The target is a bacterial CENP-V/GFA domain-containing protein.

Target sequence: MEGKCLCGAITVQTPDKTSLDACHCGMCRRWGGGPALGISCGTDVELAGIEKLKVYQSSDWAERAFCGECGSHIYYKLLPTQEYFLPAGLFPDSINFEFTEQIFIDMKPSYYEFANQTVNLTEAEILAKFANLL

Starting binder sequence: SNRTLEEKLEIVKSMAELSMKNSPQFKDQAEELIDLIEKIRKKDPKKLKEKLREKFIVFLRDVRRAQ

The predicted pose of the binder on its target:
């Protein structure tokens, strides 16, 4: 799949993906102004125009990147696994993502709700799921 | 994910080491995880893997809430 930032200076190439998740954690909401609607792209992510890319280490285990020209968020990367999570909005609307999961649902503020039928996981459930994959 | 036990242990070790570097208040919890990993690598007892998983979940929660 090919995606780009708002100004087009940064482009991304990823494997084909179909699933979209929402993350309601406090860091995602503070960083982006709302829940993060993201695509788990794995490790096979290619970036072009990286001279415009700005990177911020947002936690002990993760970095977040954005376009230095237009401010578009490009990825969240889990450093121990090198796995990328990209905003769905980088990709064309013709890619029909399926909204399947909401994570950190116990951290969602009361002022919005998605009408979609999804699997909803709390912090405890996500941490247990991550630890079980180990 | 089809990770081997060694790959899984390296991910946990990497997270512990990153937290020791970036968040010194978690040094003791991180060292405990690393000690458990080293014991599991010498012998593979089921009880130590369960203990590691339980302590790793608590570690993940505590570090995330401090971020």
């Amino acid at each position: 799949m090919e995606g780009k930032c708002l100004c087009g200076a940064i482009t991304v190439q990823t494997p084909d993906k179909t699933s979209l998740d929402a993350c309601h954690c406090g860091m995602c909401r503070r960083w982006g102004g709302g829940p993060a609607l993201g695509i788990s792209c794995g490790t096979d992510v290619e970036l072009a125009g990286i001279e415009k890319l700005k990177v911020y280490q947002s936690s002990d285990w993760a970095e977040r990147a954005f376009c230095g020209e237009c401010g578009s968020h490009i990825y969240y990367k889990l450093l121990p696994t090198q796995e990328y999570f990209l905003p769905a909005g980088l990709f064309p609307d013709s890619i029909n993502f399926e909204f399947t999961e909401q994570i950190f649902i116990d951290m969602k503020p009361s002022y919005y709700e998605f009408a979609n039928q999804t699997v909803n996981l709390t912090e405890a459930e996500i941490l247990a799921k991550f630890a079980n994959l180990l | 994910s089809n990770r081997t036990l060694e790959e899984k242990l390296e991910i946990v070790k990497s997270m512990a080491e990153l937290s020791m570097k970036n968040s010194p208040q978690f040094k003791d919890q991180a060292e405990e995880l690393i000690d458990l990993i080293e014991k599991i690598r010498k012998k593979d007892p089921k009880k130590l893997k369960e203990k590691l998983r339980e302590k790793f979940i608590v570690f993940l929660r505590d570090v995330r809430r401090a971020q």

All structures and binding effects here are computed, not measured, and may be mistaken.

Does F59L improve binding? Binder F59, in helix 3, rests against target W61.

Result: No, predicted binding is worse. Leucine still reaches W61, but probably covers its broad ring less well than an aromatic side chain does. The starting design remains the parent sequence.

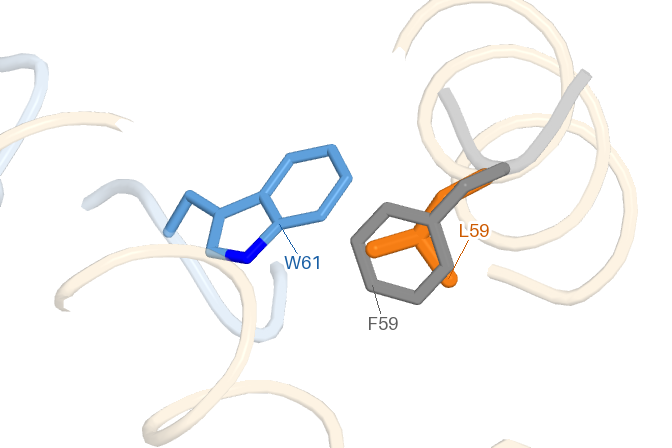
F59L beside target W61, with the old side chain gray, the new one orange and target residues blue. Throughout, dashed lines are the polar contacts of just the one model drawn; the discussion ignores those that don't recur across predictions.

Is S19A with I57A harmful or helpful? Binder S19, in helix 1, hydrogen-bonds to target D60 and W61, while I57, in helix 3, lies against target A128 and A131.

Result: Harmful, by prediction, so neither is kept. A19 touches W61 without the hydrogen bonds, and A57 only grazes target A131. Either loss could be responsible.

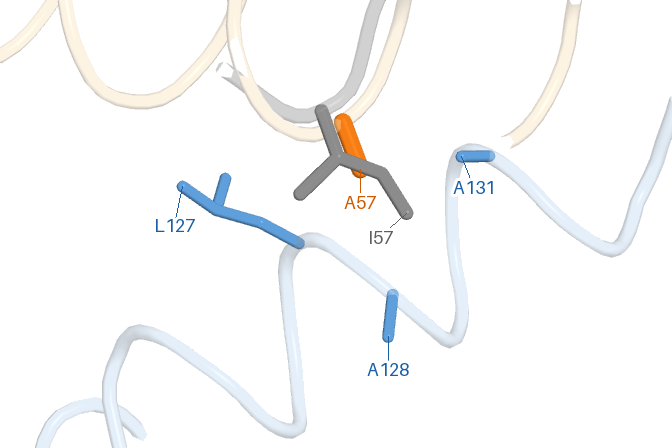
I57A with target L127, A128 and A131.

Is complex formation favoured or disfavoured by R53I with R65Y? In binder helix 3, R53 brushes target A131 and N132, and R65 forms a salt bridge with target E123.

Result: Disfavoured in the model. I53 stays just as peripheral, and Y65 finds no lasting partner. The missing salt bridge is a plausible cause, though the pairing leaves this open.

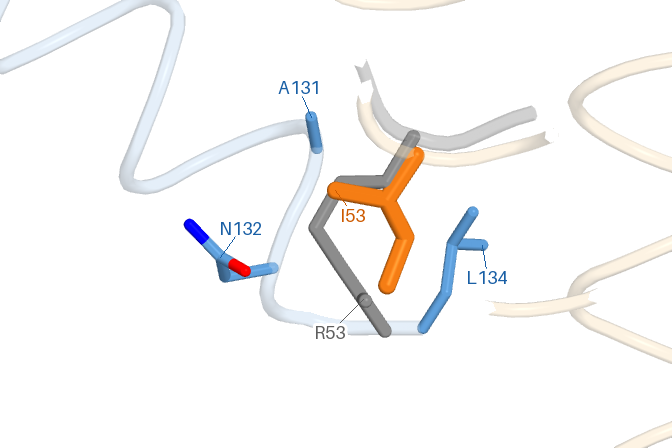
R53I with target A131, N132 and L134.

What is the net effect of R65L alone, replacing the binder arginine that pairs with target E123?

Result: A predicted net loss. Leucine makes no stable contact, and binder R64 pairing with E123 does not make up for it. Both replacements of R65 suggest that positive charge is useful here.

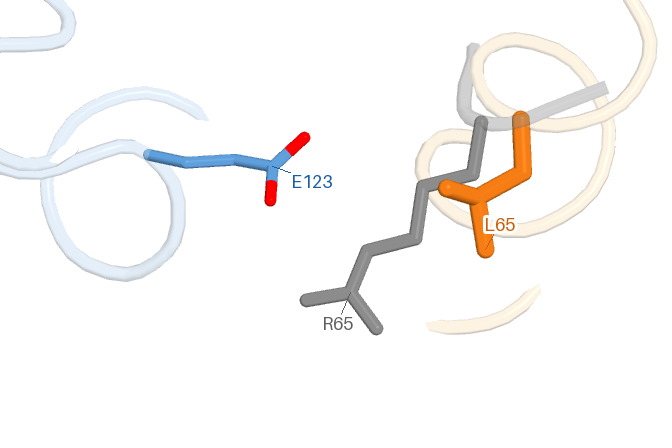
R65L with target E123.

Is M15L with Q67T a gain, a loss or a wash? Binder M15, in helix 1, contacts target W61, P80 and F130, and its backbone hydrogen-bonds to W61. The binder's terminal Q67 touches target S59 and hydrogen-bonds to the backbone of target D60.

Result: A large predicted loss. The model cannot place this variant reliably, so there are no contacts to explain the drop or divide the blame.

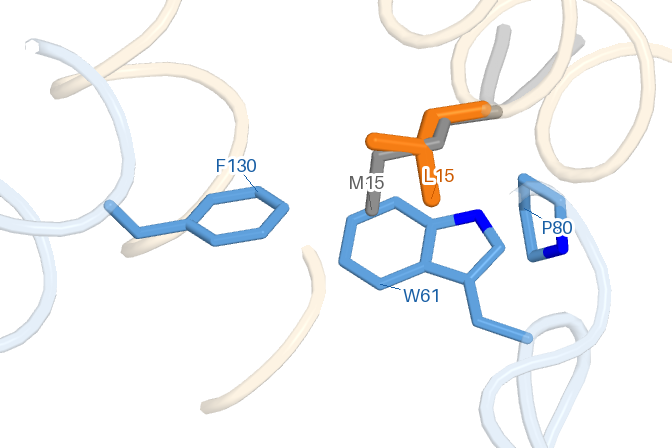
M15L with target W61, P80 and F130.

Does R3Y with Q67M improve binding? Binder R3, in the opening loop, forms a salt bridge with target E83, while Q67 meets target S59 and D60.

Result: No, predicted binding is far worse, again without a trustworthy binding position. Methionine lacks glutamine's hydrogen-bonding amide, but either substitution could be at fault.

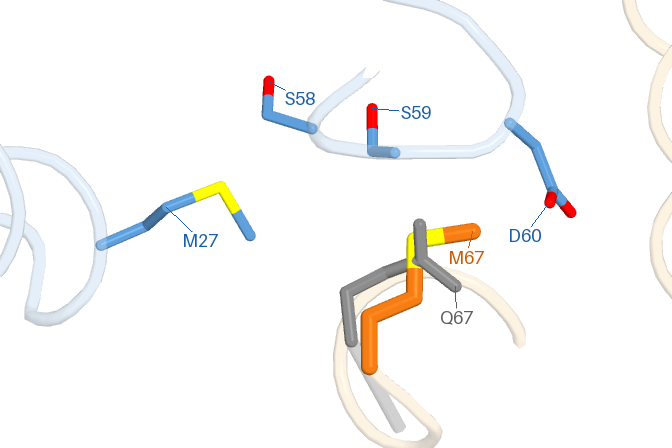
Q67M with target M27, S58, S59 and D60.

Is L60I with R64D harmful or helpful? In helix 3, binder L60 sits against target W61, L127 and F130, and R64 against target F104.

Result: Harmful, according to the prediction. I60 keeps the same partners, while D64 leaves F104 and only skims target W61 and L127. Isoleucine's branching near the backbone may fit poorly, or the shorter, acidic D64 may be the cost.

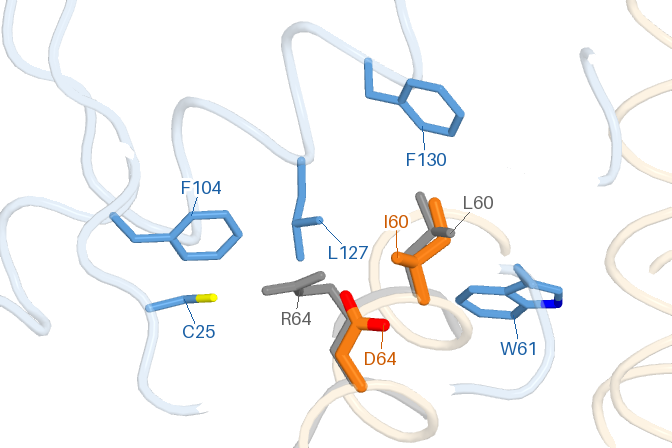
L60I and R64D with target C25, W61, F104, L127 and F130.

Is complex formation favoured or disfavoured by S14V with L60M? Binder S14, in helix 1, hardly reaches target P80, while L60 meets target W61, L127 and F130.

Result: Favoured in the model, and this variant becomes the parent sequence. V14 settles against P80, M60 keeps all three partners, and binder R64 gains a salt bridge to target E123. Valine may suit the nonpolar proline ring and flexible methionine may fit more snugly, but their contributions cannot be separated.

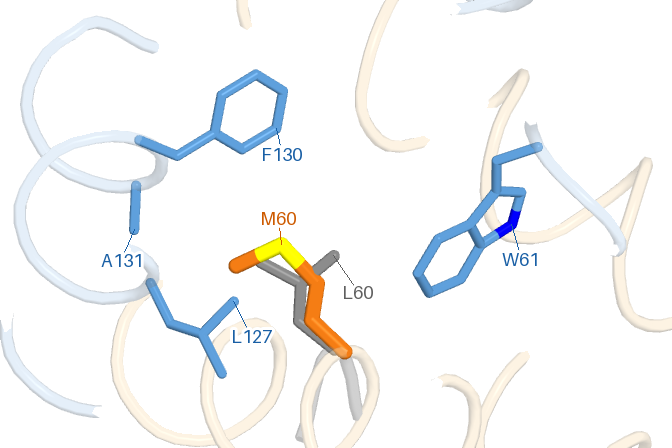
L60M with target W61, L127, F130 and A131.

What is the net effect of L18M with R64A? Binder L18, in helix 1, covers target W61 and P80, while R64 contacts target F104 and E123.

Result: No net effect is predicted, and the parent sequence stands. M18 adds target L79 to its partners, while A64 loses touch with the target. Either the effects cancel or neither matters much.

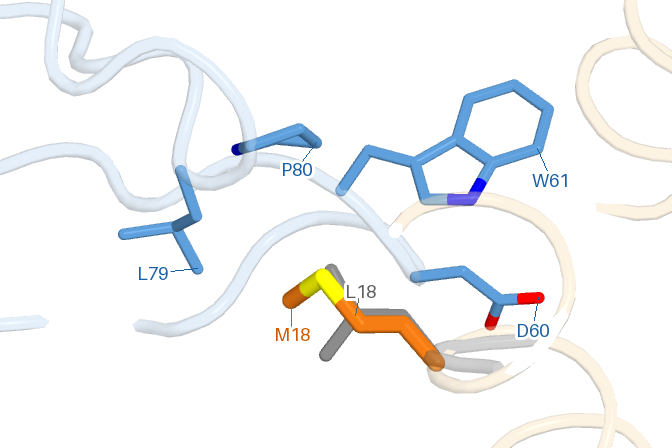
L18M with target D60, W61, L79 and P80.

Is S23D a gain, a loss or a wash? Binder S23, in the loop after helix 1, hydrogen-bonds to target D60.

Result: A predicted loss. D23 holds no steady contact, probably because it replaces a hydrogen-bond donor with a negative charge that repels the target's aspartate.

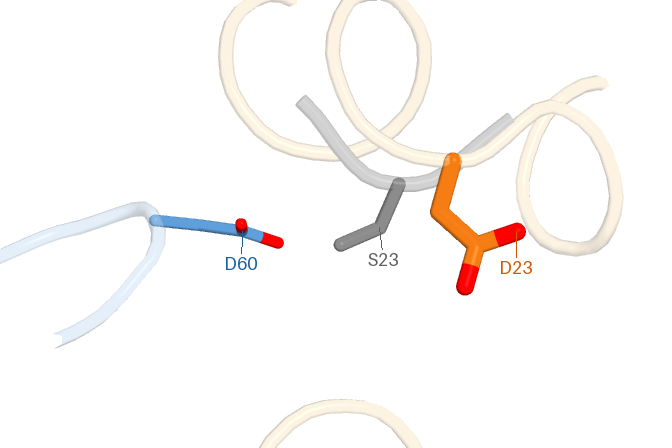
S23D with target D60.

Does M60Q with R61Y improve binding? Binder M60 lies against target W61, L127 and F130, and its neighbour R61 against target L127.

Result: No, predicted binding is far worse. Q60 loses F130 but hydrogen-bonds to the L127 backbone, while Y61 touches target E123 and L127. A polar amide probably suits this hydrophobic patch badly, although the tyrosine may share the blame.

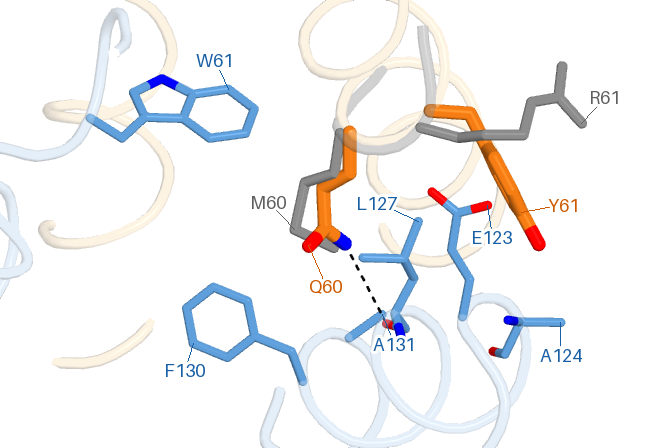
M60Q and R61Y with target W61, E123, A124, L127, F130 and A131.

Is M15F harmful or helpful? Binder M15 nestles among target W61, P80 and F130, with a backbone hydrogen bond to W61.

Result: Helpful, by prediction, and F15 enters the parent sequence. It keeps those contacts and also reaches target L78. The larger ring seems to fill this hydrophobic, partly aromatic site more completely.

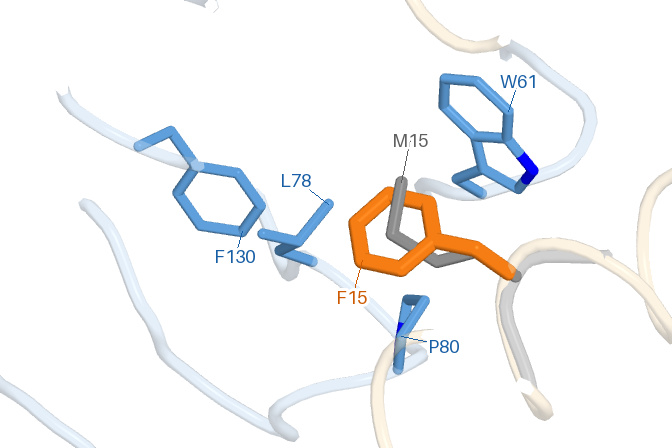
M15F with target W61, L78, P80 and F130.

Is complex formation favoured or disfavoured by R3Y with P45S? Binder R3 pairs with target E83, while binder P45, in a loop, has no regular target contact.

Result: Favoured in the model, and both are carried forward. Y3 trades the salt bridge for packing against target L134, and S45 still has no partner. The new nonpolar contact may help, but a loop effect cannot be excluded. This also casts suspicion on Q67M in the earlier R3Y variant.

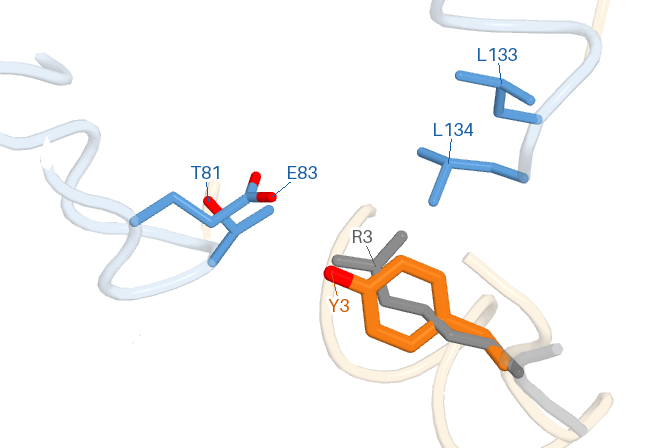
R3Y with target T81, E83, L133 and L134.

What is the net effect of F15Y with Q67K? Binder F15 contacts target W61, L78, P80 and F130. Binder Q67 touches target S59 and now hydrogen-bonds to both the backbone and side chain of target D60.

Result: A large net loss in predicted binding. Y15 loses L78, and K67 retains only S59. A hydroxyl in a nonpolar site and the missing D60 hydrogen bonds are both plausible causes.

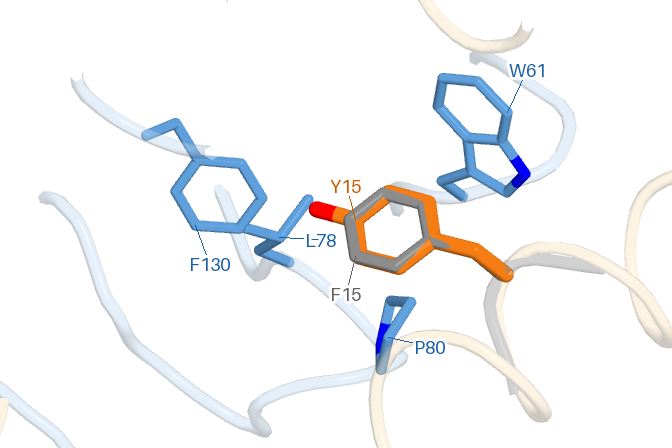
F15Y with target W61, L78, P80 and F130.

Is L18I with Q67H a gain, a loss or a wash? Binder L18 covers target W61 and P80, and Q67 engages target S59 and D60.

Result: A large predicted loss. I18 shifts from P80 toward D60, H67 keeps only S59, and binder N22 also lets go of D60. The weakened hydrogen-bond network may explain it, though the altered packing at position 18 could contribute.

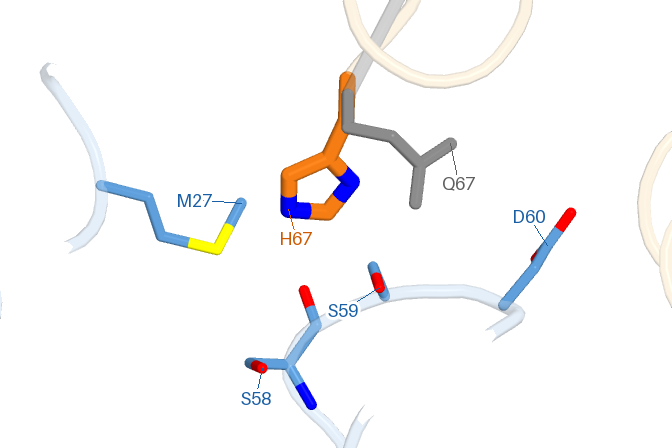
Q67H with target M27, S58, S59 and D60.

Does V12I with R64D improve binding? Binder V12, in helix 1, now only grazes target L134, while R64 contacts target F104 and pairs with target E123.

Result: No, predicted binding stays about the same, and neither is adopted. I12 remains marginal, and D64 gives up both of arginine's partners. R64 therefore looks dispensable, which points toward L60I in the earlier R64D variant, although the parent sequence has since changed.

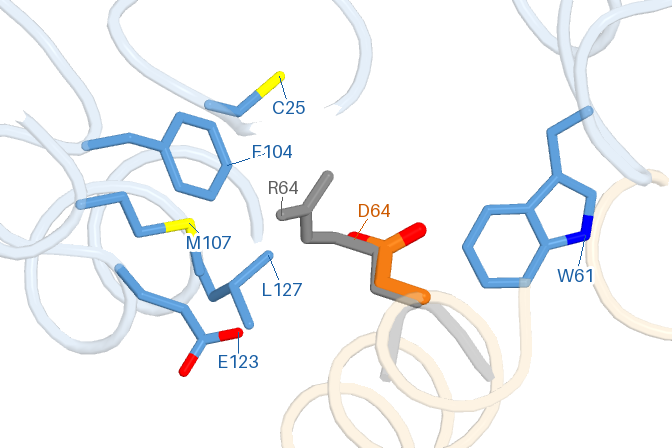
R64D with target C25, W61, F104, M107, E123 and L127.

Is F15L with L18Y harmful or helpful? Binder F15 and L18 share target W61 and P80, with F15 also reaching target L78 and F130.

Result: Very harmful, by prediction. L15 loses L78, Y18 leaves W61 for target L79 and P80, and binder S19 loses its hydrogen bond to target D60. Leucine may underfill one site while tyrosine crowds the other.

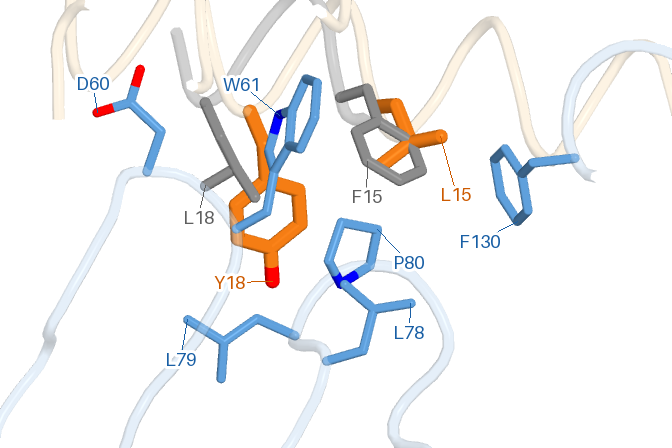
F15L and L18Y with target D60, W61, L78, L79, P80 and F130.

The best design overall carries R3Y, S14V, M15F, P45S and L60M. Its predicted binding is far better than the starting design's, with a confidently modelled interface.

Final binder sequence: SNYTLEEKLEIVKVFAELSMKNSPQFKDQAEELIDLIEKIRKKDSKKLKEKLREKFIVFMRDVRRAQ

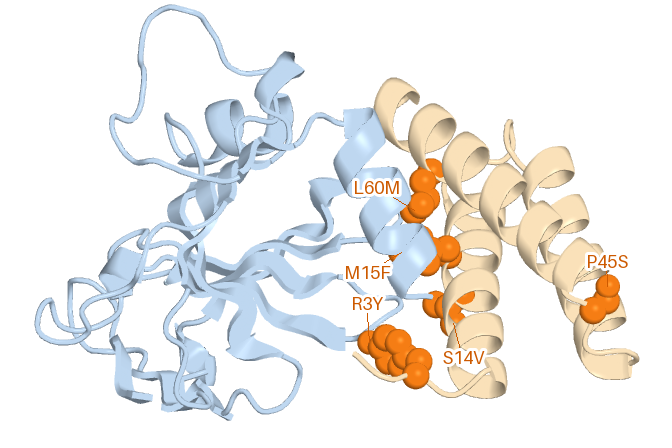
The whole final complex, with the target pale blue, the binder pale orange and side chains that differ from the start as orange spheres.

For this target, the predictions favour hydrophobic side chains around its W61, L78, P80, L127 and F130. In the binder, phenylalanine at 15 has the clearest support, and phenylalanine beats leucine at 59. Leucine or perhaps methionine suits 18, while V14 and M60 help as a pair. Binder Y3, K8, I11 and F56 surround target L134, and I57 covers target A128 and A131.

At the polar edge, the predictions favour neutral hydrogen-bonding residues facing target D60, namely binder S19, N22, S23 and Q67, and arginine at 65 opposite target E123. Binder position 64 appears tolerant. They argue against an acid at 23 and, less certainly, against leucine or tyrosine at 15, isoleucine or tyrosine at 18, and isoleucine or glutamine at 60. Every variant replacing Q67 does far worse in the model, always alongside another substitution, so that glutamine is best left in place.